Fitting a nanobody to a thioredoxin family protein

How can one binder suit both an oily patch and a row of charges? This site on a thioredoxin family protein from Bacillaceae places a loop bearing leucine and phenylalanine beside a strand rich in arginine and glutamate. Burying the loop is favorable, but covering the charges can cost them their water. All structures and binding effects described here are computed, and none has been measured.

Target: MEPLLVHSLDELETFLASHETKAIYISQENCSVCHALWPQVHPLFEQASIPLAKVDATQVKEIAGKFLVFTVPTIIVLKGDREEIRESRFIQVAKLAEDLRRLSK

Starting nanobody: QVQLQESGGGTVQPGGSLKLSCSAAPEFRFRIISAGWFRQAPGQEREFVAGIDWEDGAIYYADSVKGRFTISRDNAMNAVYLQMNSVKAEDTAVYYCAARFLIRVKPGPGFLVYWGQGTQVTVSS

Modelled complex:
């Protein structure tokens, strides 16, 4: 499953409404940590069959207020309107993988 | 309906100080996990001002307010504050509080974000 690249609030809201369980990866162009982390995170969501959108916080400025995201990278996994997982800054990939397996049960 | 209430807005002279408060409604029993202040001036997009994370204590400021504004919290009152010092004309805006709450409803803990209705701050000489 290819990730959706989100460039506007309208695209984000359409994505969120289209899926019960879904994830967003909040990044920005000048974040080298975000770029390096992406190839480690993306396969986990593909393996879990969870739709993933990549959101650029400088293009979708509303993201900070919508989810109270104060730093990048940030990963949020939602069921409906509820956040089930949130990881920021020093994201522990092994912990994320374990948490995703728990959600699948 | 309203889960967060801002207060403390008003008119202040340039260089002055003002303290904004934001508290959860008394009947709203969930604790704040993170909170932030945002502002919107006429004709502009809403912008981030300051944020605080309860879990690790990390505090974040927009560059435009660093050194002048201080965000703080009161767990007993379920409240968050913004101390505004050395205010400038460009700080004139409606200030909004937003908070992320821990919701303990099956199948397990989740989080929701709520917004206040806003409080006007006007910096005028």
């Amino acid at each position: 499953m290819e990730p959706l690249l989100v460039h506007s609030l309208d695209e984000l809201e359409t994505f969120l409404a289209s899926h019960e369980t879904k994830a967003i990866y909040i990044s920005q162009e000048n974040c080298s940590v975000c770029h390096a982390l992406w190839p480690q995170v993306h396969p986990l969501f593909e393996q879990a069959s969870i739709p993933l959108a990549k959101v650029d916080a400088t293009q979708v400025k509303e993201i900070a207020g919508k989810f109270l995201v104060f730093t990048v990278p940030t990963i949020i996994v939602l069921k409906g309107d509820r956040e089930e997982i949130r990881e920021s800054r020093f994201i522990q990939v092994a912990k994320l993988a374990e948490d995703l397996r728990r959600l699948s049960k | 309906q309203v889960q967060l209430q801002e207060s403390g807005g008003g008119t202040v002279q340039p260089g002055g100080s003002l303290k904004l408060s934001c508290s959860a409604a008394p009947e709203f029993r969930f604790r704040i996990i993170s909170a932030g202040w945002f502002r919107q001036a006429p004709g502009q997009e809403r912008e981030f001002v300051a944020g605080i994370d309860w879990e690790d204590g990390a505090i974040y400021y927009a560059d435009s307010v660093k050194g002048r504004f201080t965000i703080s919290r009161d767990n007993a009152m379920n409240a968050v504050y913004l101390q505004m010092n050395s205010v400038k004309a460009e700080d004139t805006a409606v200030y909004y509080c937003a908070a992320r709450f821990l919701i303990r409803v099956k199948p397990g803990p989740g989080f929701l974000v709520y917004w206040g209705q806003g409080t006007q701050v006007t910096v005028s000489s």

Numbering is sequential along each chain, not an antibody scheme. Initially, nanobody residues F38, F48, Y60 and A98 cover the target's L68–T71 loop, CDR3 meets its R82–R86 strand, and CDR2 reaches its R89. Mutations are always in the nanobody, and each candidate is compared with its parent, the best design so far.

What does R100L+V105G do in CDR3?

Result: Predicted binding is essentially unchanged, so the parent stays. Leucine gives up a salt bridge to target E83 but removes a positive charge beside target R86, which it still touches. These effects may cancel. G105 loses valine's contact with target R82.

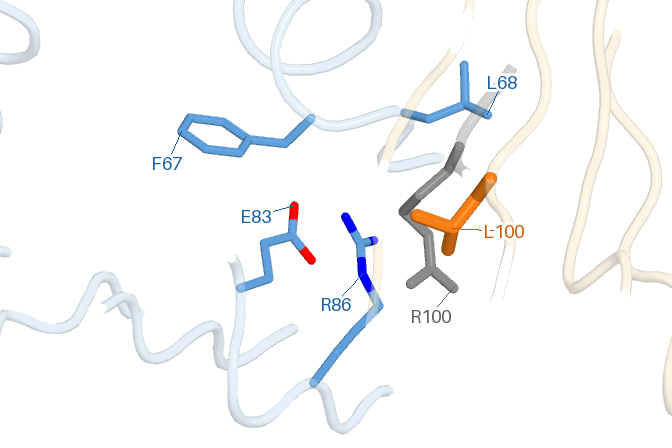
R100L near target E83 and R86, with the old side chain gray, the new one orange and target residues blue. The close-ups each come from a single predicted structure, whose polar contacts are dashed; the text counts only contacts that most of the models share.

What about R100L+G110Y, also in CDR3?

Result: The pair is predicted to strengthen binding greatly and becomes the parent. L100 lies against target L68 and R86. Glycine 110 only grazed target E83, whereas tyrosine rests on R82 and E84, and neighboring F111 gains target E84 and I85. Since R100L also appeared in the neutral candidate, the ring probably contributes, covering the strand's long side chains.

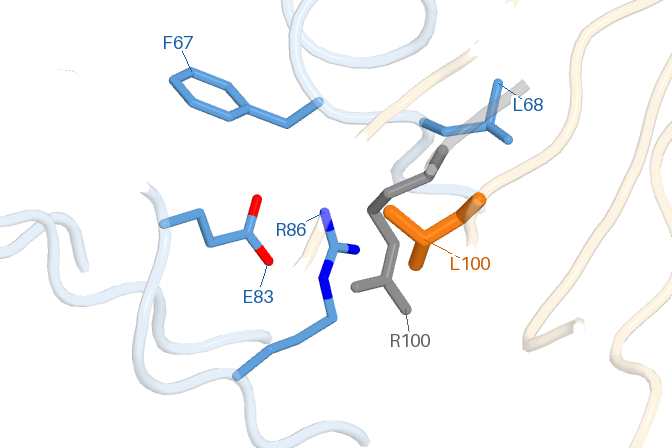
R100L beside target F67, L68, E83 and R86.

How does S34W+Y110I fare?

Result: It is a far poorer predicted binder, with no reliable placement on the target. In the parent, CDR1's S34 touches target F70. Tryptophan may crowd that spot, and branched isoleucine may cover the strand less well than a flat ring.

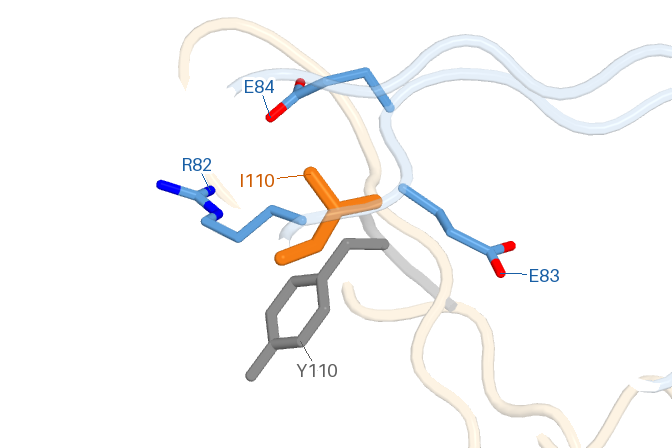
Y110I beside target R82, E83 and E84.

What follows from A35M in CDR1 with F111Y+V113G in CDR3?

Result: The modelled interaction gets stronger, and all three are carried forward. Y111 keeps phenylalanine's backbone hydrogen bond to target E83 and its packing along E83–R86. M35 only brushes target F70. G113 gives up valine's packing on target F67 and L68, while framework W115 reaches L68, perhaps using the freed room. No single mutation can be credited.

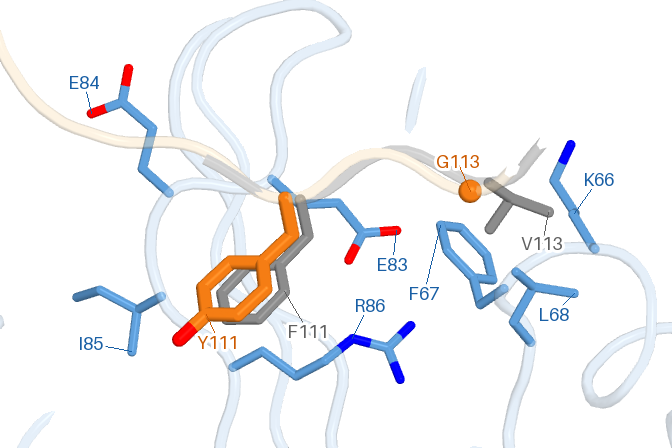
F111Y and V113G with target K66–L68 and E83–R86.

Does G57D+A58I in CDR2, with P109K in CDR3, matter?

Result: The set is predicted to be tolerated, without a gain, and is not kept. I58 rests on target R89, which alanine only skimmed. Position 57 still has no lasting contact, and 109 still grazes target E84, so these positions seem peripheral.

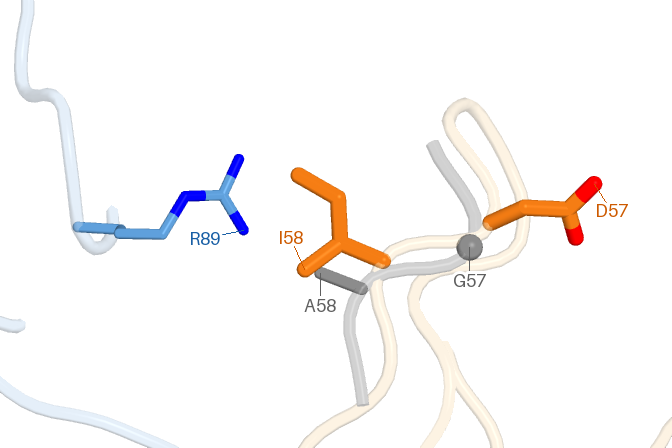
A58I and G57D near target R89.

What happens with Y60W+Y110F+Y111L?

Result: The candidate ranks far lower and has no dependable pose. CDR2's Y60 had packed on target F70, T71 and R89 and hydrogen-bonded to R89. Tryptophan lacks its hydroxyl, as does F110, while L111 removes a ring from the strand. Any of these could matter.

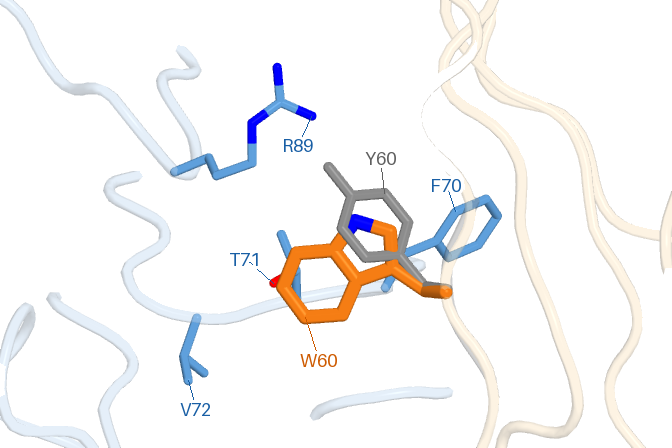
Y60W laid onto the parent's pose, with target F70–V72 and R89.

And with D56N+Y60R+Y110K?

Result: These are predicted to weaken binding sharply. CDR2's N56 loses aspartate's salt bridge to target R89 and touches F90. R60 also leaves R89, hydrogen-bonding to target Q28 and the V69 and F70 backbone. K110 scarcely reaches target R82, and Y111 loses its backbone bond. Added positive charge may displace the nanobody from these arginines.

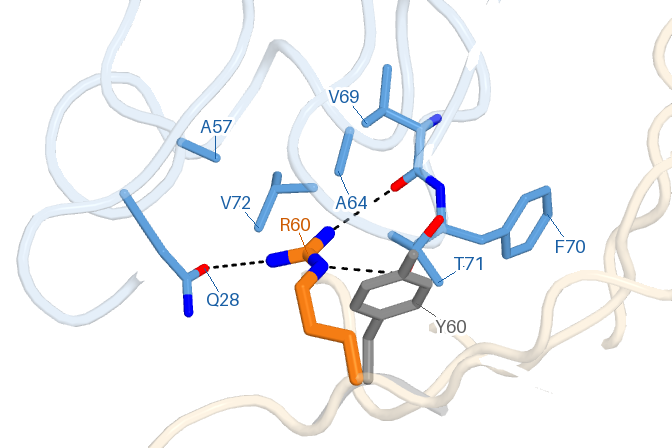
Y60R near target Q28 and V69–V72, with the parent laid onto the new pose.

What is the effect of P109A+Y111E in CDR3?

Result: Predicted binding falls steeply. E111 leaves target E83–I85 for R86–S88, hydrogen-bonding to S88 but sitting near the like charge of E87. A109 brushes target K95 instead of E84. The loop appears to slip, plausibly because it has lost a ring.

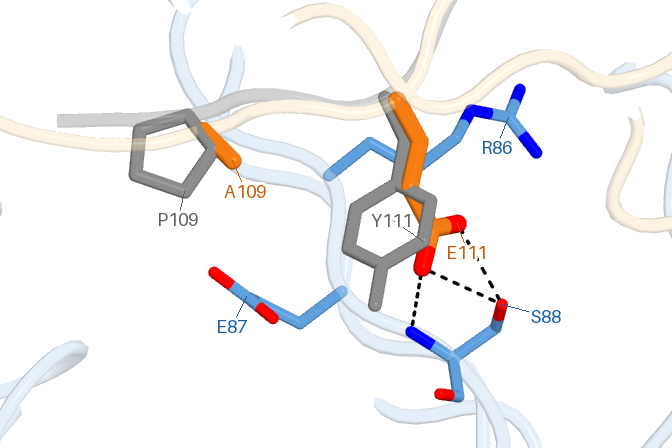
Y111E and P109A with target R86–S88, the parent laid onto the new pose.

How does L100F+Y111I compare?

Result: It ranks much lower, and no convincing complex emerges. Both parent residues lie against target R86. Phenylalanine may be too bulky there, and isoleucine may be unable to span E83–R86 as tyrosine does.

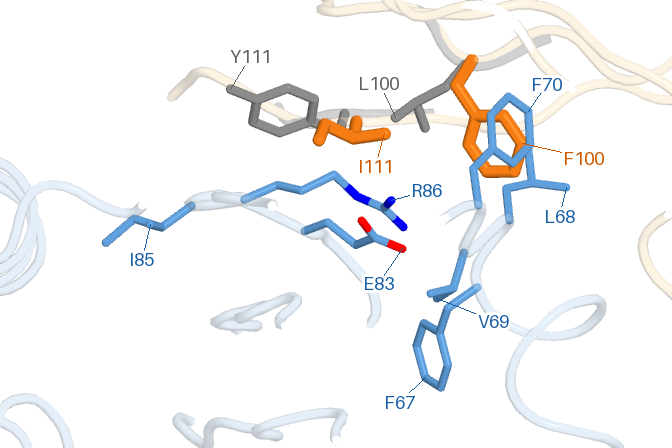
Y111I and L100F laid onto the parent's pose, with target F67–F70, E83, I85 and R86.

What comes of S34P+I52T+Y110L?

Result: The combination is predicted to be severely damaging, leaving the pose uncertain. Proline may distort the backbone beside target F70, and leucine removes the ring from target R82 and E84. CDR2's I52 had only slight contact with F70.

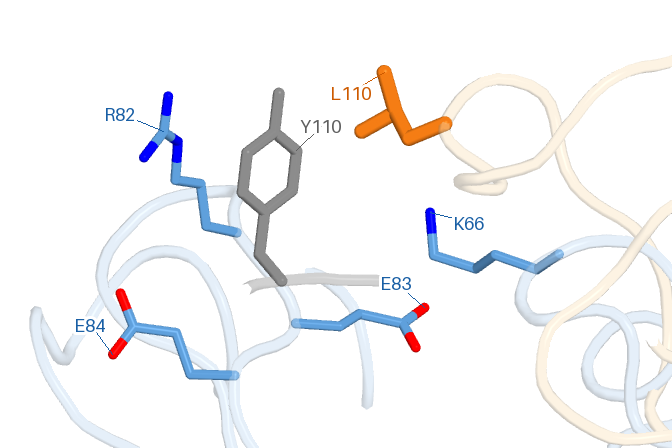
Y110L laid onto the parent's pose, with target K66 and R82–E84.

What does S34N with CDR2's G51Y bring?

Result: The modelled interaction gets weaker. N34 retains contact with target F70, and Y51 packs on F70 and T71 where glycine hardly reached. However, framework F38 loses target A64, G65 and L68, suggesting that extra bulk here lifts the framework away.

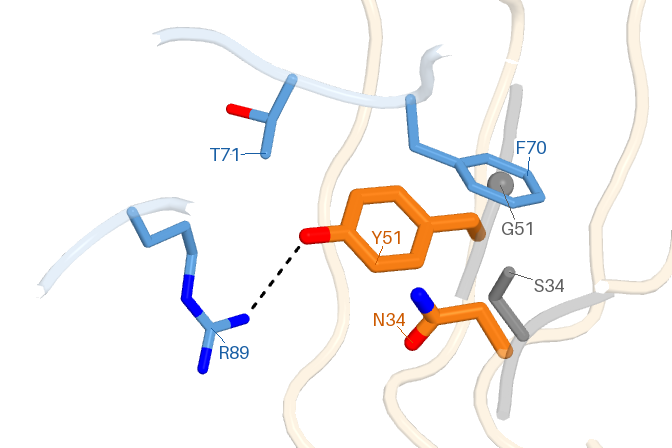
G51Y and S34N with target F70, T71 and R89.

Where does D53G+L100K+Y110F land?

Result: It is a poorer predicted binder. G53 in CDR2 loses a salt bridge to target R89. K100 pairs with target E83 and hydrogen-bonds to the F67 backbone, but puts positive charge beside R86 again. F110 keeps target R82 and loses E84. The new polar contacts apparently cannot cover these costs.

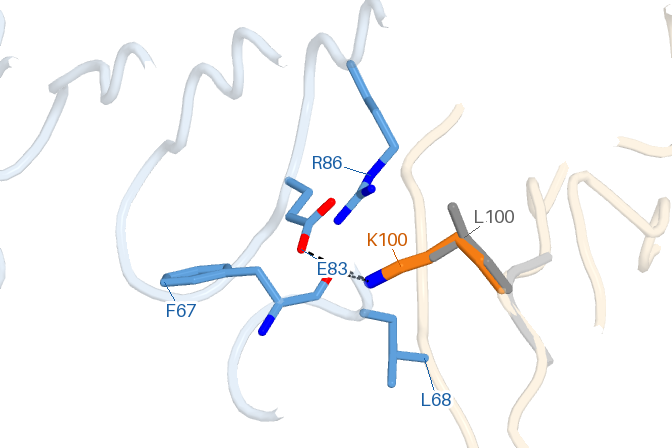
L100K with target F67, L68, E83 and R86.

What about S34Y+Y60E+A98K?

Result: This set is predicted to weaken binding greatly, and its placement is unresolved. In the parent, S34 and Y60 meet target F70, and CDR3's A98 meets L68. Two charges and a larger residue 34 probably suit this oily loop poorly.

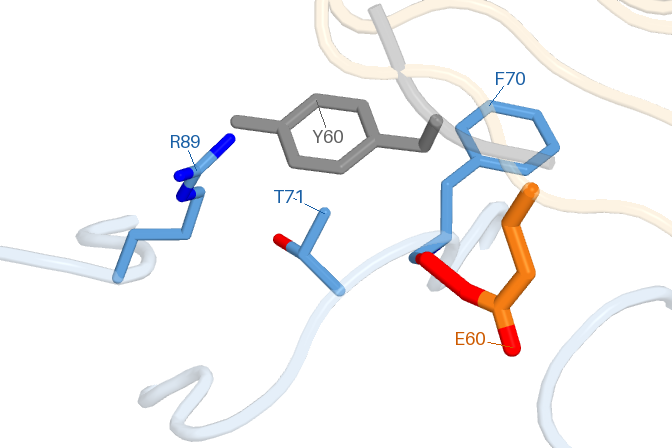
Y60E with target F70, T71 and R89.

How does Y60V+Y111R+G113Y perform?

Result: The modelled interaction gets much weaker. V60 keeps only target T71, losing F70 and R89. R111 keeps only target R86 and loses the backbone bond to E83. Y113 gains packing on target F67 and L68, seemingly too little to replace the other two rings.

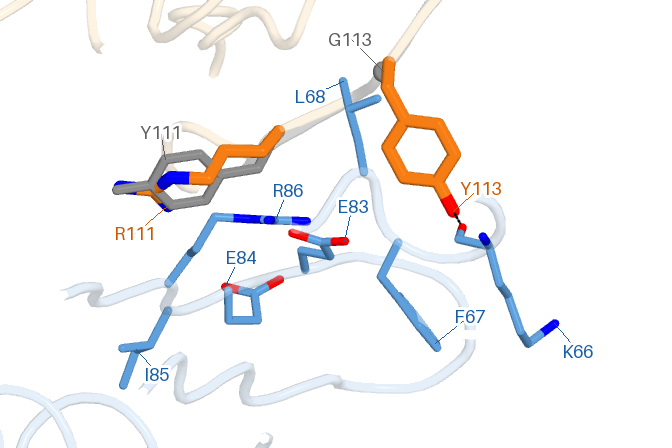
Y111R and G113Y with target K66–L68 and E83–R86.

What does I52T+I59T in CDR2, with V105A in CDR3, do?

Result: It is predicted to be advantageous and becomes the parent. T52 brushes target F70 as isoleucine did, and positions 59 and 105 have no lasting contact before or after. The backbone of G108 gains a hydrogen bond to target R82, but that also appeared in poorer candidates, so contacts leave the gain unexplained.

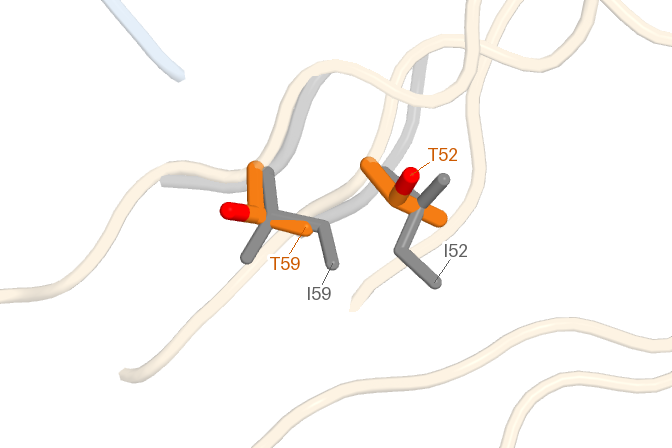
I52T and I59T, with no target residue close enough to draw.

And S34Y+Y110S?

Result: The pair is predicted to weaken binding and is not kept. Y34 touches target F70, as serine did. S110 only skims target R82 and E83. Nanobody P107 and P109 pick up contacts with R82, but these apparently do not make up for the ring.

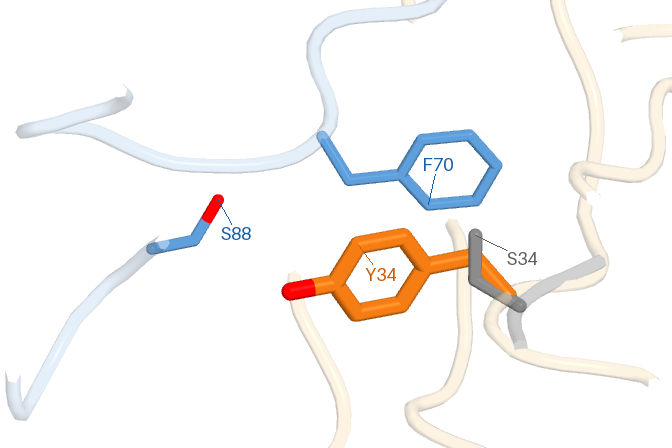
S34Y with target F70 and S88.

The best design overall carries A35M+I52T+I59T+R100L+V105A+G110Y+F111Y+V113G. It is a far better predicted binder than the start, with a confidently modelled interface.

Final nanobody: QVQLQESGGGTVQPGGSLKLSCSAAPEFRFRIISMGWFRQAPGQEREFVAGTDWEDGATYYADSVKGRFTISRDNAMNAVYLQMNSVKAEDTAVYYCAALFLIRAKPGPYYLGYWGQGTQVTVSS

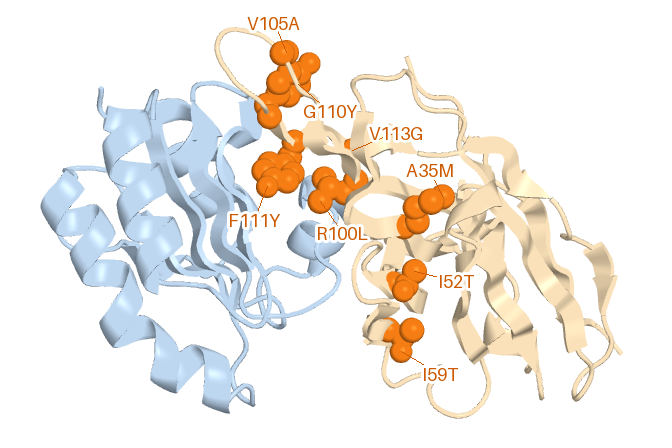
The final complex, with the target pale blue, the nanobody pale orange and side chains that differ from the start as orange spheres.

What does this target want from a binder? Along its R82–R86 strand, the predictions favor tyrosine at nanobody position 110, an aromatic ring at 111 with a backbone bond to E83, and uncharged leucine at 100. Over its L68–T71 loop, they favor keeping F38, F48, Y60 and W115, with small residues at 34, 51 and 98. Its R89 is met by D53, D56 and a hydrogen bond from Y60.

The predictions disfavor replacing the tyrosines at 60, 110 or 111 with aliphatic or charged side chains, crowding target F70, and removing the aspartates near target R89. Because every candidate combines mutations, these preferences are inferred from recurring patterns and not from isolated changes.